The starting design was a 72-residue helical minibinder directed at the large ribosomal subunit protein uL6c of Guillardia theta.

Target sequence: MSRIGKLPVKFSEKVTMKIDQDNIIVKGPKGELALGLSKNINITIENNTLFVKPVTKEPQVLKLFGTYRAIINNMVVGVTKGFEKRLELQGVGYRAQLQGKDLSLSVGYSHPVVIKAPTGINIAVENNTIVIISGISKELVGQIASNIRSIKPPEPYKGKGIRYVGEFVRKKAGKAGKK

Starting binder sequence: MTIEEYEERIKKGATSPIKILNLIVRFEDEAKNMSQEEKEKVGKLFRKYIEILDEEEKEALLDIVELIVKKQ

Co-folded model of the target and the binder:
Amino acid sequence: MSRIGKLPVKFSEKVTMKIDQDNIIVKGPKGELALGLSKNINITIENNTLFVKPVTKEPQVLKLFGTYRAIINNMVVGVTKGFEKRLELQGVGYRAQLQGKDLSLSVGYSHPVVIKAPTGINIAVENNTIVIISGISKELVGQIASNIRSIKPPEPYKGKGIRYVGEFVRKKAGKAGKK
Amino acid sequence: MTIEEYEERIKKGATSPIKILNLIVRFEDEAKNMSQEEKEKVGKLFRKYIEILDEEEKEALLDIVELIVKKQ
């Protein structure tokens, strides 16, 4: 049994995969993603299982086929379960609200900051303080979450700002006058 | 695409394996019509701007770019 036999991408019947002109299209309940196919790899699909095979045995191509398998697996997860990041607003008067599909943040600036949700991203808000970014692209969800955090990063004294839920924020709050 | 267009798109997709792979696939096709100097310039842009966090994925993608540059 070769290592290649251990590396297929299995996918549920809810997922459709199609190869179209050197692209693979992965479609599922949450949407559709596409990926370009290098001429250095070959893809076959059988019985809800996708196999990626290197065209040559060159070390660069062997590394590439493993990378392709990992990316395609993330695409399958994305179109079925999706990816999610959670942010929280910390600070008195700081709040998040939706304007349609877009996010409006009140975080101490003279005007609210509006963040447009790009295609494939859903933004939800809980209790006006938790922002939930979800979508089928792992990378896009991460990028949007990072962009939102960067609007008002946690400051070092009271930790006011936007952080990932569970993120450690170093505080410089002095011991004088407070316990 | 021009070398300037490669630079712009690599920078925009610098953290995305999908976007970088898509650009590499396009480079595979277009390299047939490039001079060695042009291929080397595009290869340097990938090396300069890829910001993929997974070091093994980054190395794998850059290794393929180098293979395209050397192919003749």

The binder rested on the target mainly through its second and fourth helices. In helix 2, Pro17, Ile18 and Leu21 covered a hydrophobic patch formed by target Leu35, Tyr68, Ile71 and Met75, while Asn22, Val25, Glu28 and Asp29 followed the target from Gly36 to Asn40. Helix 4 lay along target residues Glu58 to Thr67. All structures and binding outcomes here are in silico predictions, not measurements. Each variant was compared with the baseline, the best design up to that point.

## Variant 1

The binder replacements Leu21→Ile/Ala60→Tyr/Ile64→Gln underperformed severely in silico. Originally, Leu21 had touched target Leu35 and Tyr68, Ala60 target Lys63, and Ile64 target Gln60, Val61 and Leu64. The variant could not be placed reliably, and no single replacement could be blamed.

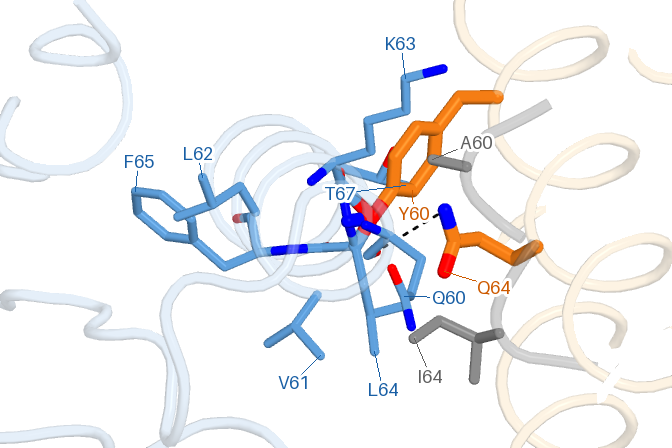
Ala60→Tyr and Ile64→Gln near target Gln60, Lys63 and Leu64, with old side chains gray, new ones orange and target residues blue. Each close-up shows one of several predicted models, with close polar atoms joined by dashes; the description keeps to bonds found in a majority of the models.

## Variant 2

Asn22→Tyr was expected to hurt binding greatly. Asparagine had hydrogen-bonded to the backbone of target Gly36, whereas tyrosine left the binding mode uncertain. A bulky ring probably could not reproduce the small amide's close approach.

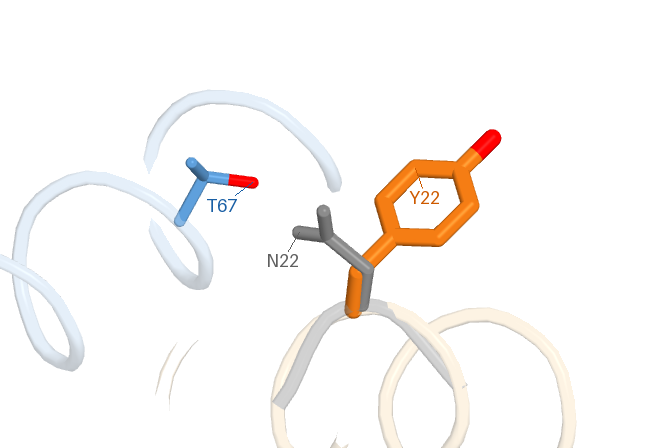
Asn22→Tyr with target Thr67, the old binder superimposed on the new pose.

## Variant 3

Thr15→Leu/Pro17→Ser/Leu61→Val outperformed the starting design in silico and became the baseline. Loop residue 15 went from grazing target Glu139 to resting against Gln143. Proline had contacted target Ile71 and Glu139; Ser17 made a backbone hydrogen bond to Glu139, plausibly using the amide hydrogen that proline lacks. Binder residue 61 lost its marginal contacts. The individual contributions were not separated.

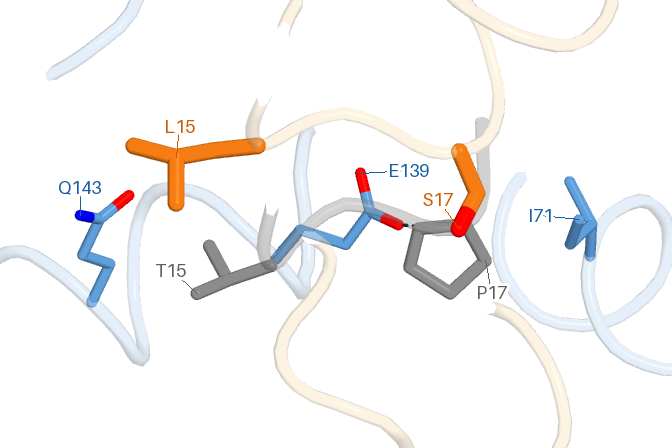
Pro17→Ser and Thr15→Leu beside target Ile71, Glu139 and Gln143.

## Variant 4

In helix 4, Ala60→Gly underperformed in silico. Alanine had leaned on target Lys63, while glycine only brushed target Thr67, and helix 2 contacts rearranged. Losing the methyl group may have cost both packing and helix stability.

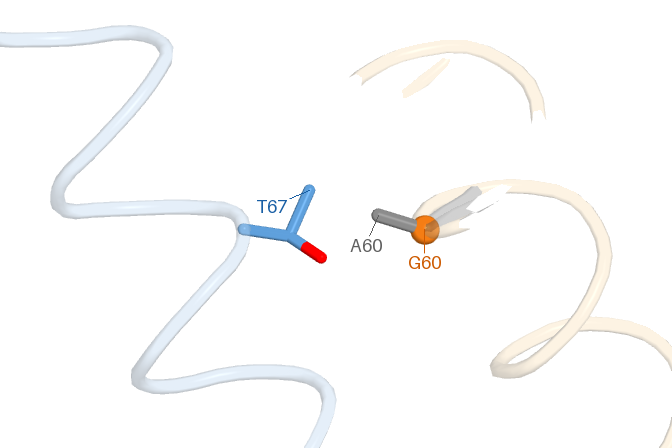
Ala60→Gly near target Thr67, with the old binder overlaid on the new pose.

## Variant 5

Lys58→Arg/Ala60→Gly/Ile64→Thr underperformed by a wide margin in silico. Neither residue at binder position 58 engaged the target steadily, and Gly60 made only glancing contact. Thr64 kept target Leu64 but lost Gln60 and Val61, suggesting that reduced packing compounded the glycine penalty.

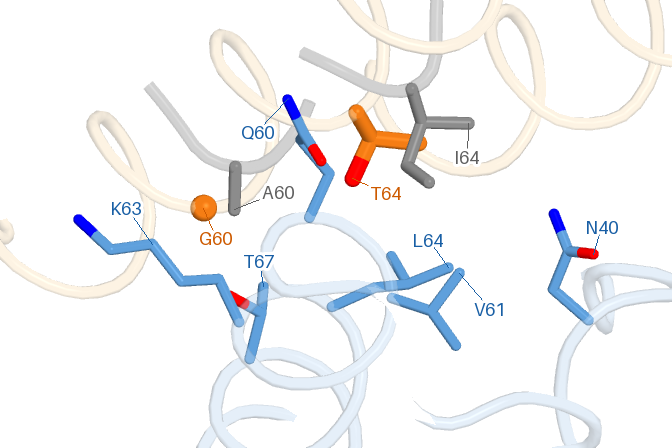
Ile64→Thr and Ala60→Gly facing target Gln60, Val61, Lys63, Leu64 and Thr67.

## Variant 6

Glu28→Met, in helix 2, was expected to help binding and was carried forward. Glutamate had hydrogen-bonded to target Ser38, Asn40 and the Lys39 backbone. Methionine instead lay against target Gln60 and Leu64, and the binder shifted: its Val25 moved from target Gly36 and Leu37 to Ser38 and Tyr68, and its Leu53 reached target Gly142. Flexible nonpolar packing was apparently worth more here than hydrogen bonds that compete with water.

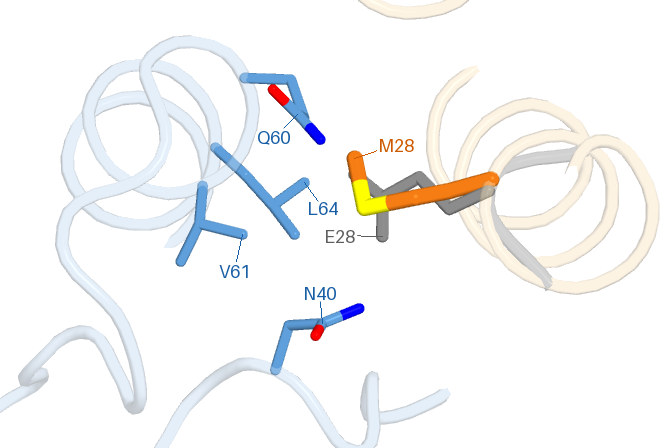
Glu28→Met among target Asn40, Gln60, Val61 and Leu64, with the old binder aligned to the new pose.

## Variant 7

Leu67→Tyr strongly underperformed the new baseline in silico. This helix 4 leucine had sat against target Pro59 and Gln60. No dependable arrangement emerged with tyrosine, whose rigid ring may have been too large for the site.

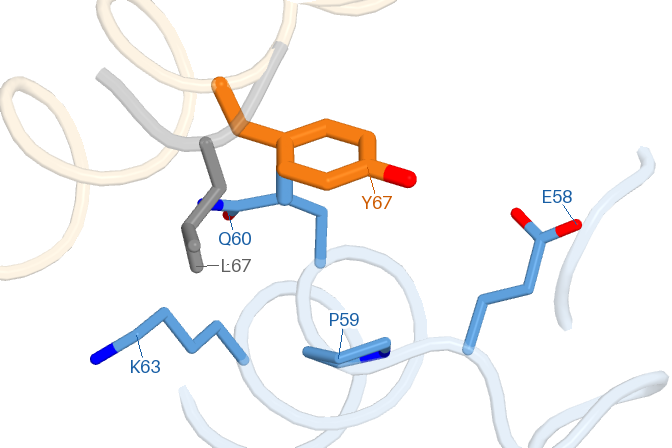
Leu67→Tyr beside target Glu58, Pro59, Gln60 and Lys63.

## Variant 8

The loop replacement Leu15→Ser was expected to hurt binding. It traded packing against target Gln143 for a hydrogen bond, and binder Ser17 lost its backbone bond to target Glu139. The small polar group apparently could not make up for the lost contact surface.

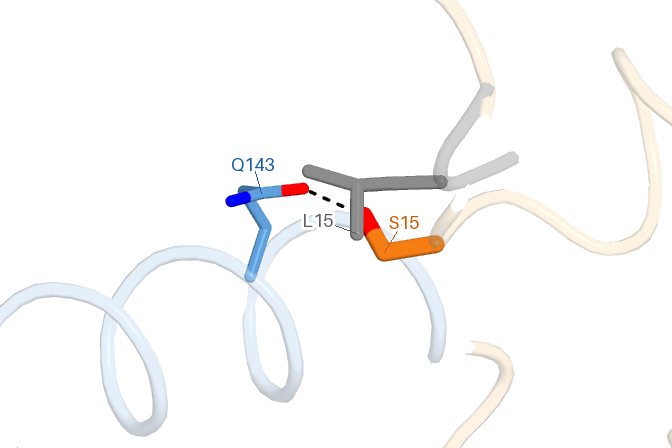
Leu15→Ser next to target Gln143.

## Variant 9

With Ile18→Met/Asp63→Glu/Ile64→Asp, the design underperformed drastically in silico. In the baseline, Ile18 met target Leu35 and Met75, Asp63 formed a salt bridge with target Lys63, and Ile64 touched target Lys63, Leu64 and Thr67. The variant had no trustworthy placement. Burying a charge at binder position 64 was a plausible but unisolated cause.

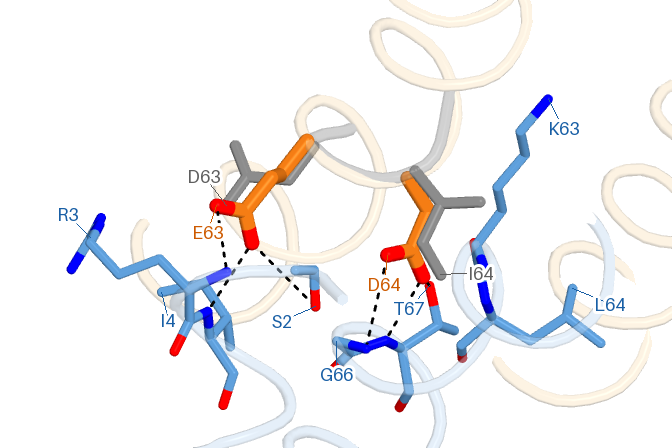
Ile64→Asp and Asp63→Glu near target Arg3, Lys63, Leu64 and Thr67, the old binder superimposed on the new pose.

## Variant 10

Ile64→Tyr was expected to hurt binding severely. Isoleucine had fitted against target Lys63, Leu64 and Thr67, but the tyrosine complex could not be modelled with confidence. The space between the helices probably suited a compact aliphatic group better than a phenol ring.

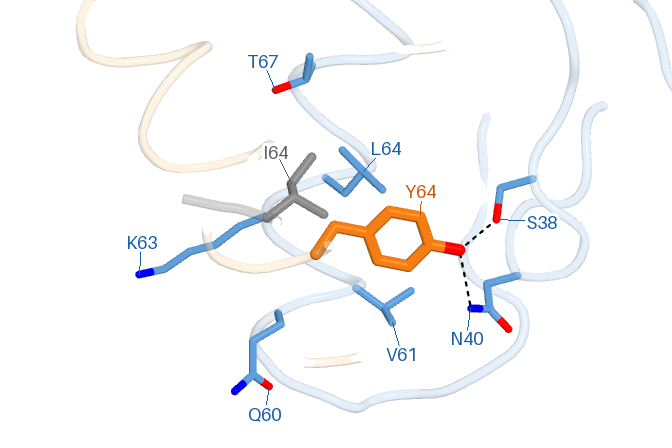
Ile64→Tyr amid target Gln60, Val61, Lys63, Leu64 and Thr67.

## Variant 11

Glu57→Ile, in helix 4, slightly outperformed the baseline in silico and was retained. Glutamate had made a hydrogen bond to target Asn74 and a salt bridge with Lys138, but lay near the target's like-charged Glu139. Isoleucine contacted target Ala70 and Ile71 instead. Hydrophobic packing and relief of repulsion may have narrowly outweighed the lost polar bonds.

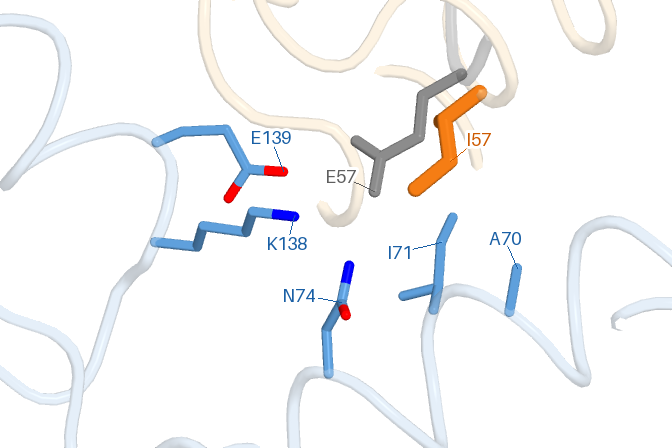
Glu57→Ile with target Ala70, Ile71, Asn74, Lys138 and Glu139.

## Variant 12

Ser16→Asn underperformed in silico. This loop position skimmed target Glu139 in both designs, with asparagine also brushing Leu140, so its own contacts explained little. Among changes elsewhere, binder Ser17 lost its hydrogen bond to target Glu139 and binder Ile18 left target Leu35, suggesting an indirect effect.

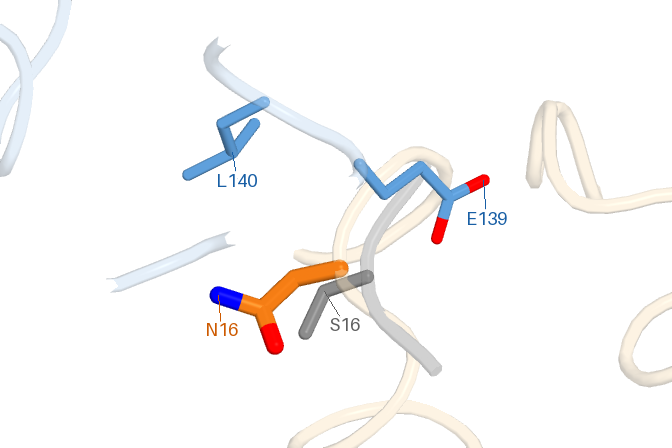
Ser16→Asn near target Glu139 and Leu140.

## Variant 13

Together, Ser17→Arg/Leu53→Gln/Leu67→Glu were expected to hurt binding greatly. Arg17 replaced a hydrogen bond to target Glu139 with a salt bridge, Gln53 left target Gly142 to hydrogen-bond with Gln143, and Glu67 added contact with target Lys63. However, binder Asp54 and Asp63 lost their salt bridges to target Lys138 and Lys63, respectively, and Asp54 approached the target's acidic Glu139. The new polar contacts may have come at the expense of more useful ones.

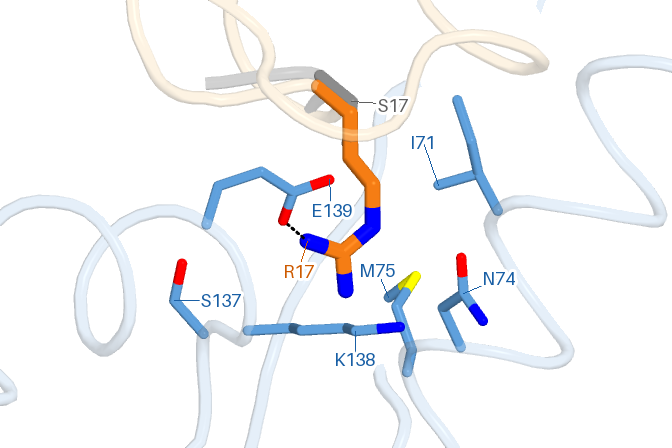
Ser17→Arg beside target Ile71, Asn74, Met75, Lys138 and Glu139.

## Variant 14

Ala60→Thr roughly matched the baseline in silico. Alanine by now only grazed target Thr67, and threonine added just a light touch on target Lys63. This peripheral position seemed to have room for a modestly larger side chain.

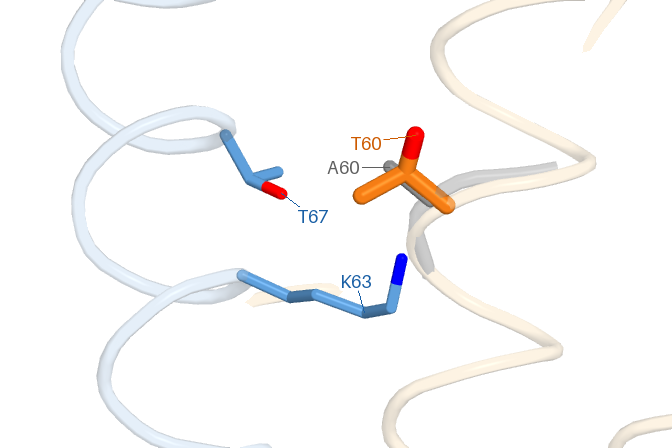
Ala60→Thr facing target Lys63 and Thr67.

## Variant 15

Leu15→His left predicted binding essentially unchanged. Histidine preserved the packing against target Gln143 and added a hydrogen bond to it. Since serine had offered the bond alone and underperformed, packing appeared to matter more.

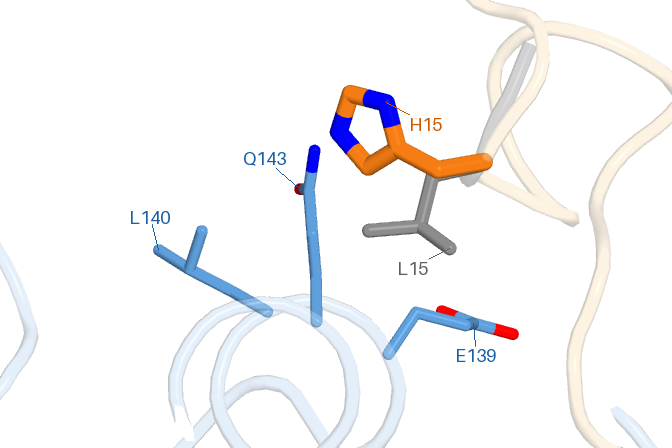
Leu15→His with target Glu139, Leu140 and Gln143.

## Variant 16

Ile64→Leu was about neutral in silico. Leucine kept the contacts with target Lys63 and Leu64 and also reached Gln60. Similar size and hydrophobicity evidently sufficed, despite the different branching.

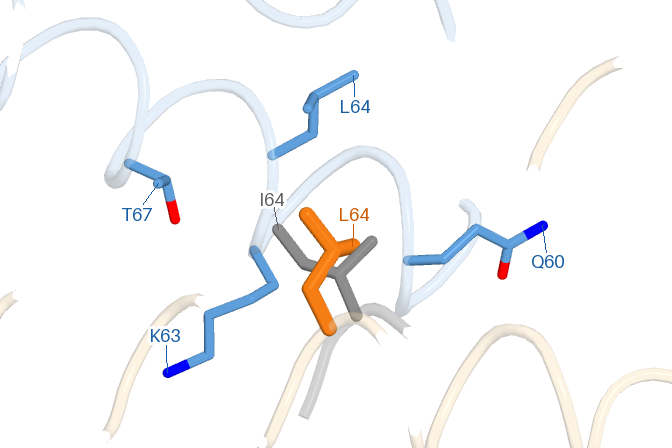
Ile64→Leu against target Gln60, Lys63, Leu64 and Thr67.

## Variant 17

Leu15→Lys was expected neither to help nor to hurt appreciably. Like leucine, lysine lay against target Gln143, its methylene chain presumably supplying comparable surface.

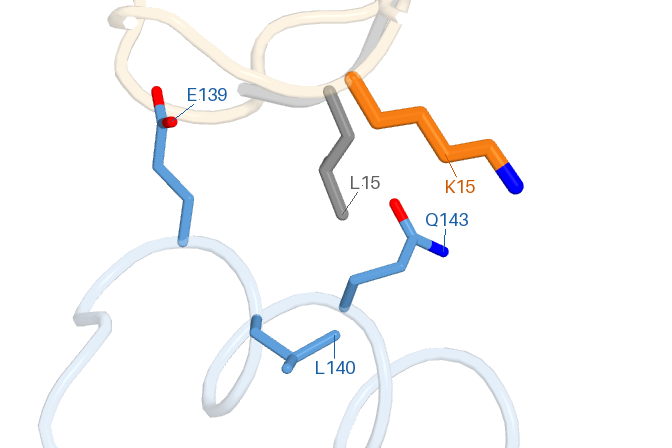
Leu15→Lys near target Glu139, Leu140 and Gln143.

## Variant 18

In helix 2, Val25→Ile underperformed in silico. The side chain kept target Ser38 but exchanged Tyr68 for Leu64, and binder Ile57 lost contact with target Ala70 and Ile71. One extra carbon may have been enough to alter how both helices sat.

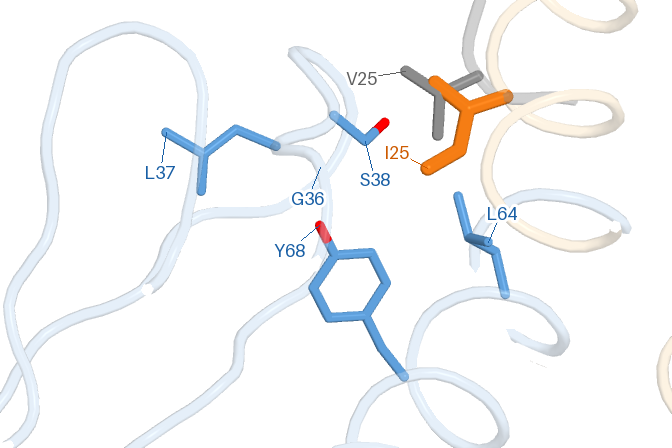
Val25→Ile among target Gly36, Leu37, Ser38, Leu64 and Tyr68.

## Final design and target preferences

The best design was variant 11, carrying Thr15→Leu/Pro17→Ser/Glu28→Met/Glu57→Ile/Leu61→Val. It far outperformed the starting design in silico, and its interface was predicted with confidence.

Final binder sequence: MTIEEYEERIKKGALSSIKILNLIVRFMDEAKNMSQEEKEKVGKLFRKYIEILDEEIKEAVLDIVELIVKKQ

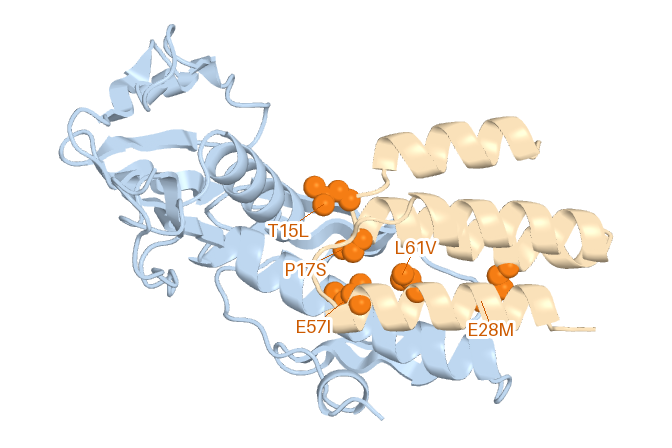
The final complex, with the target pale blue, the binder pale orange and side chains that differ from the start as orange spheres.

The predictions favored a largely aliphatic binder face on two helices. Ile18, Leu21, Val25 and Ile57 covered the target patch around Leu35, Tyr68, Ile71 and Met75, while Met28, Ile64 and Leu67 met the target helix from Pro59 to Leu64. On the binder, nonpolar side chains were preferred to glutamate at position 28 and, slightly, at 57. Position 64 accepted isoleucine or leucine, and position 15 accepted leucine, histidine or lysine, each large enough to pack against target Gln143. Polar links surrounded this core, joining binder Ser17, Asn22, Asp54, Asp63 and Lys71 to target Glu139, the Gly36 backbone, Lys138, Lys63 and Glu58, respectively.

The predictions argued strongly against tyrosine at binder positions 22, 64 and 67, and also disfavored serine at 15, asparagine at 16, isoleucine at 25 and glycine at 60. Glutamine, threonine and aspartate at 64 appeared only in combined variants, but all of those fared very poorly in silico, as did the combination that gained polar contacts while losing existing salt bridges.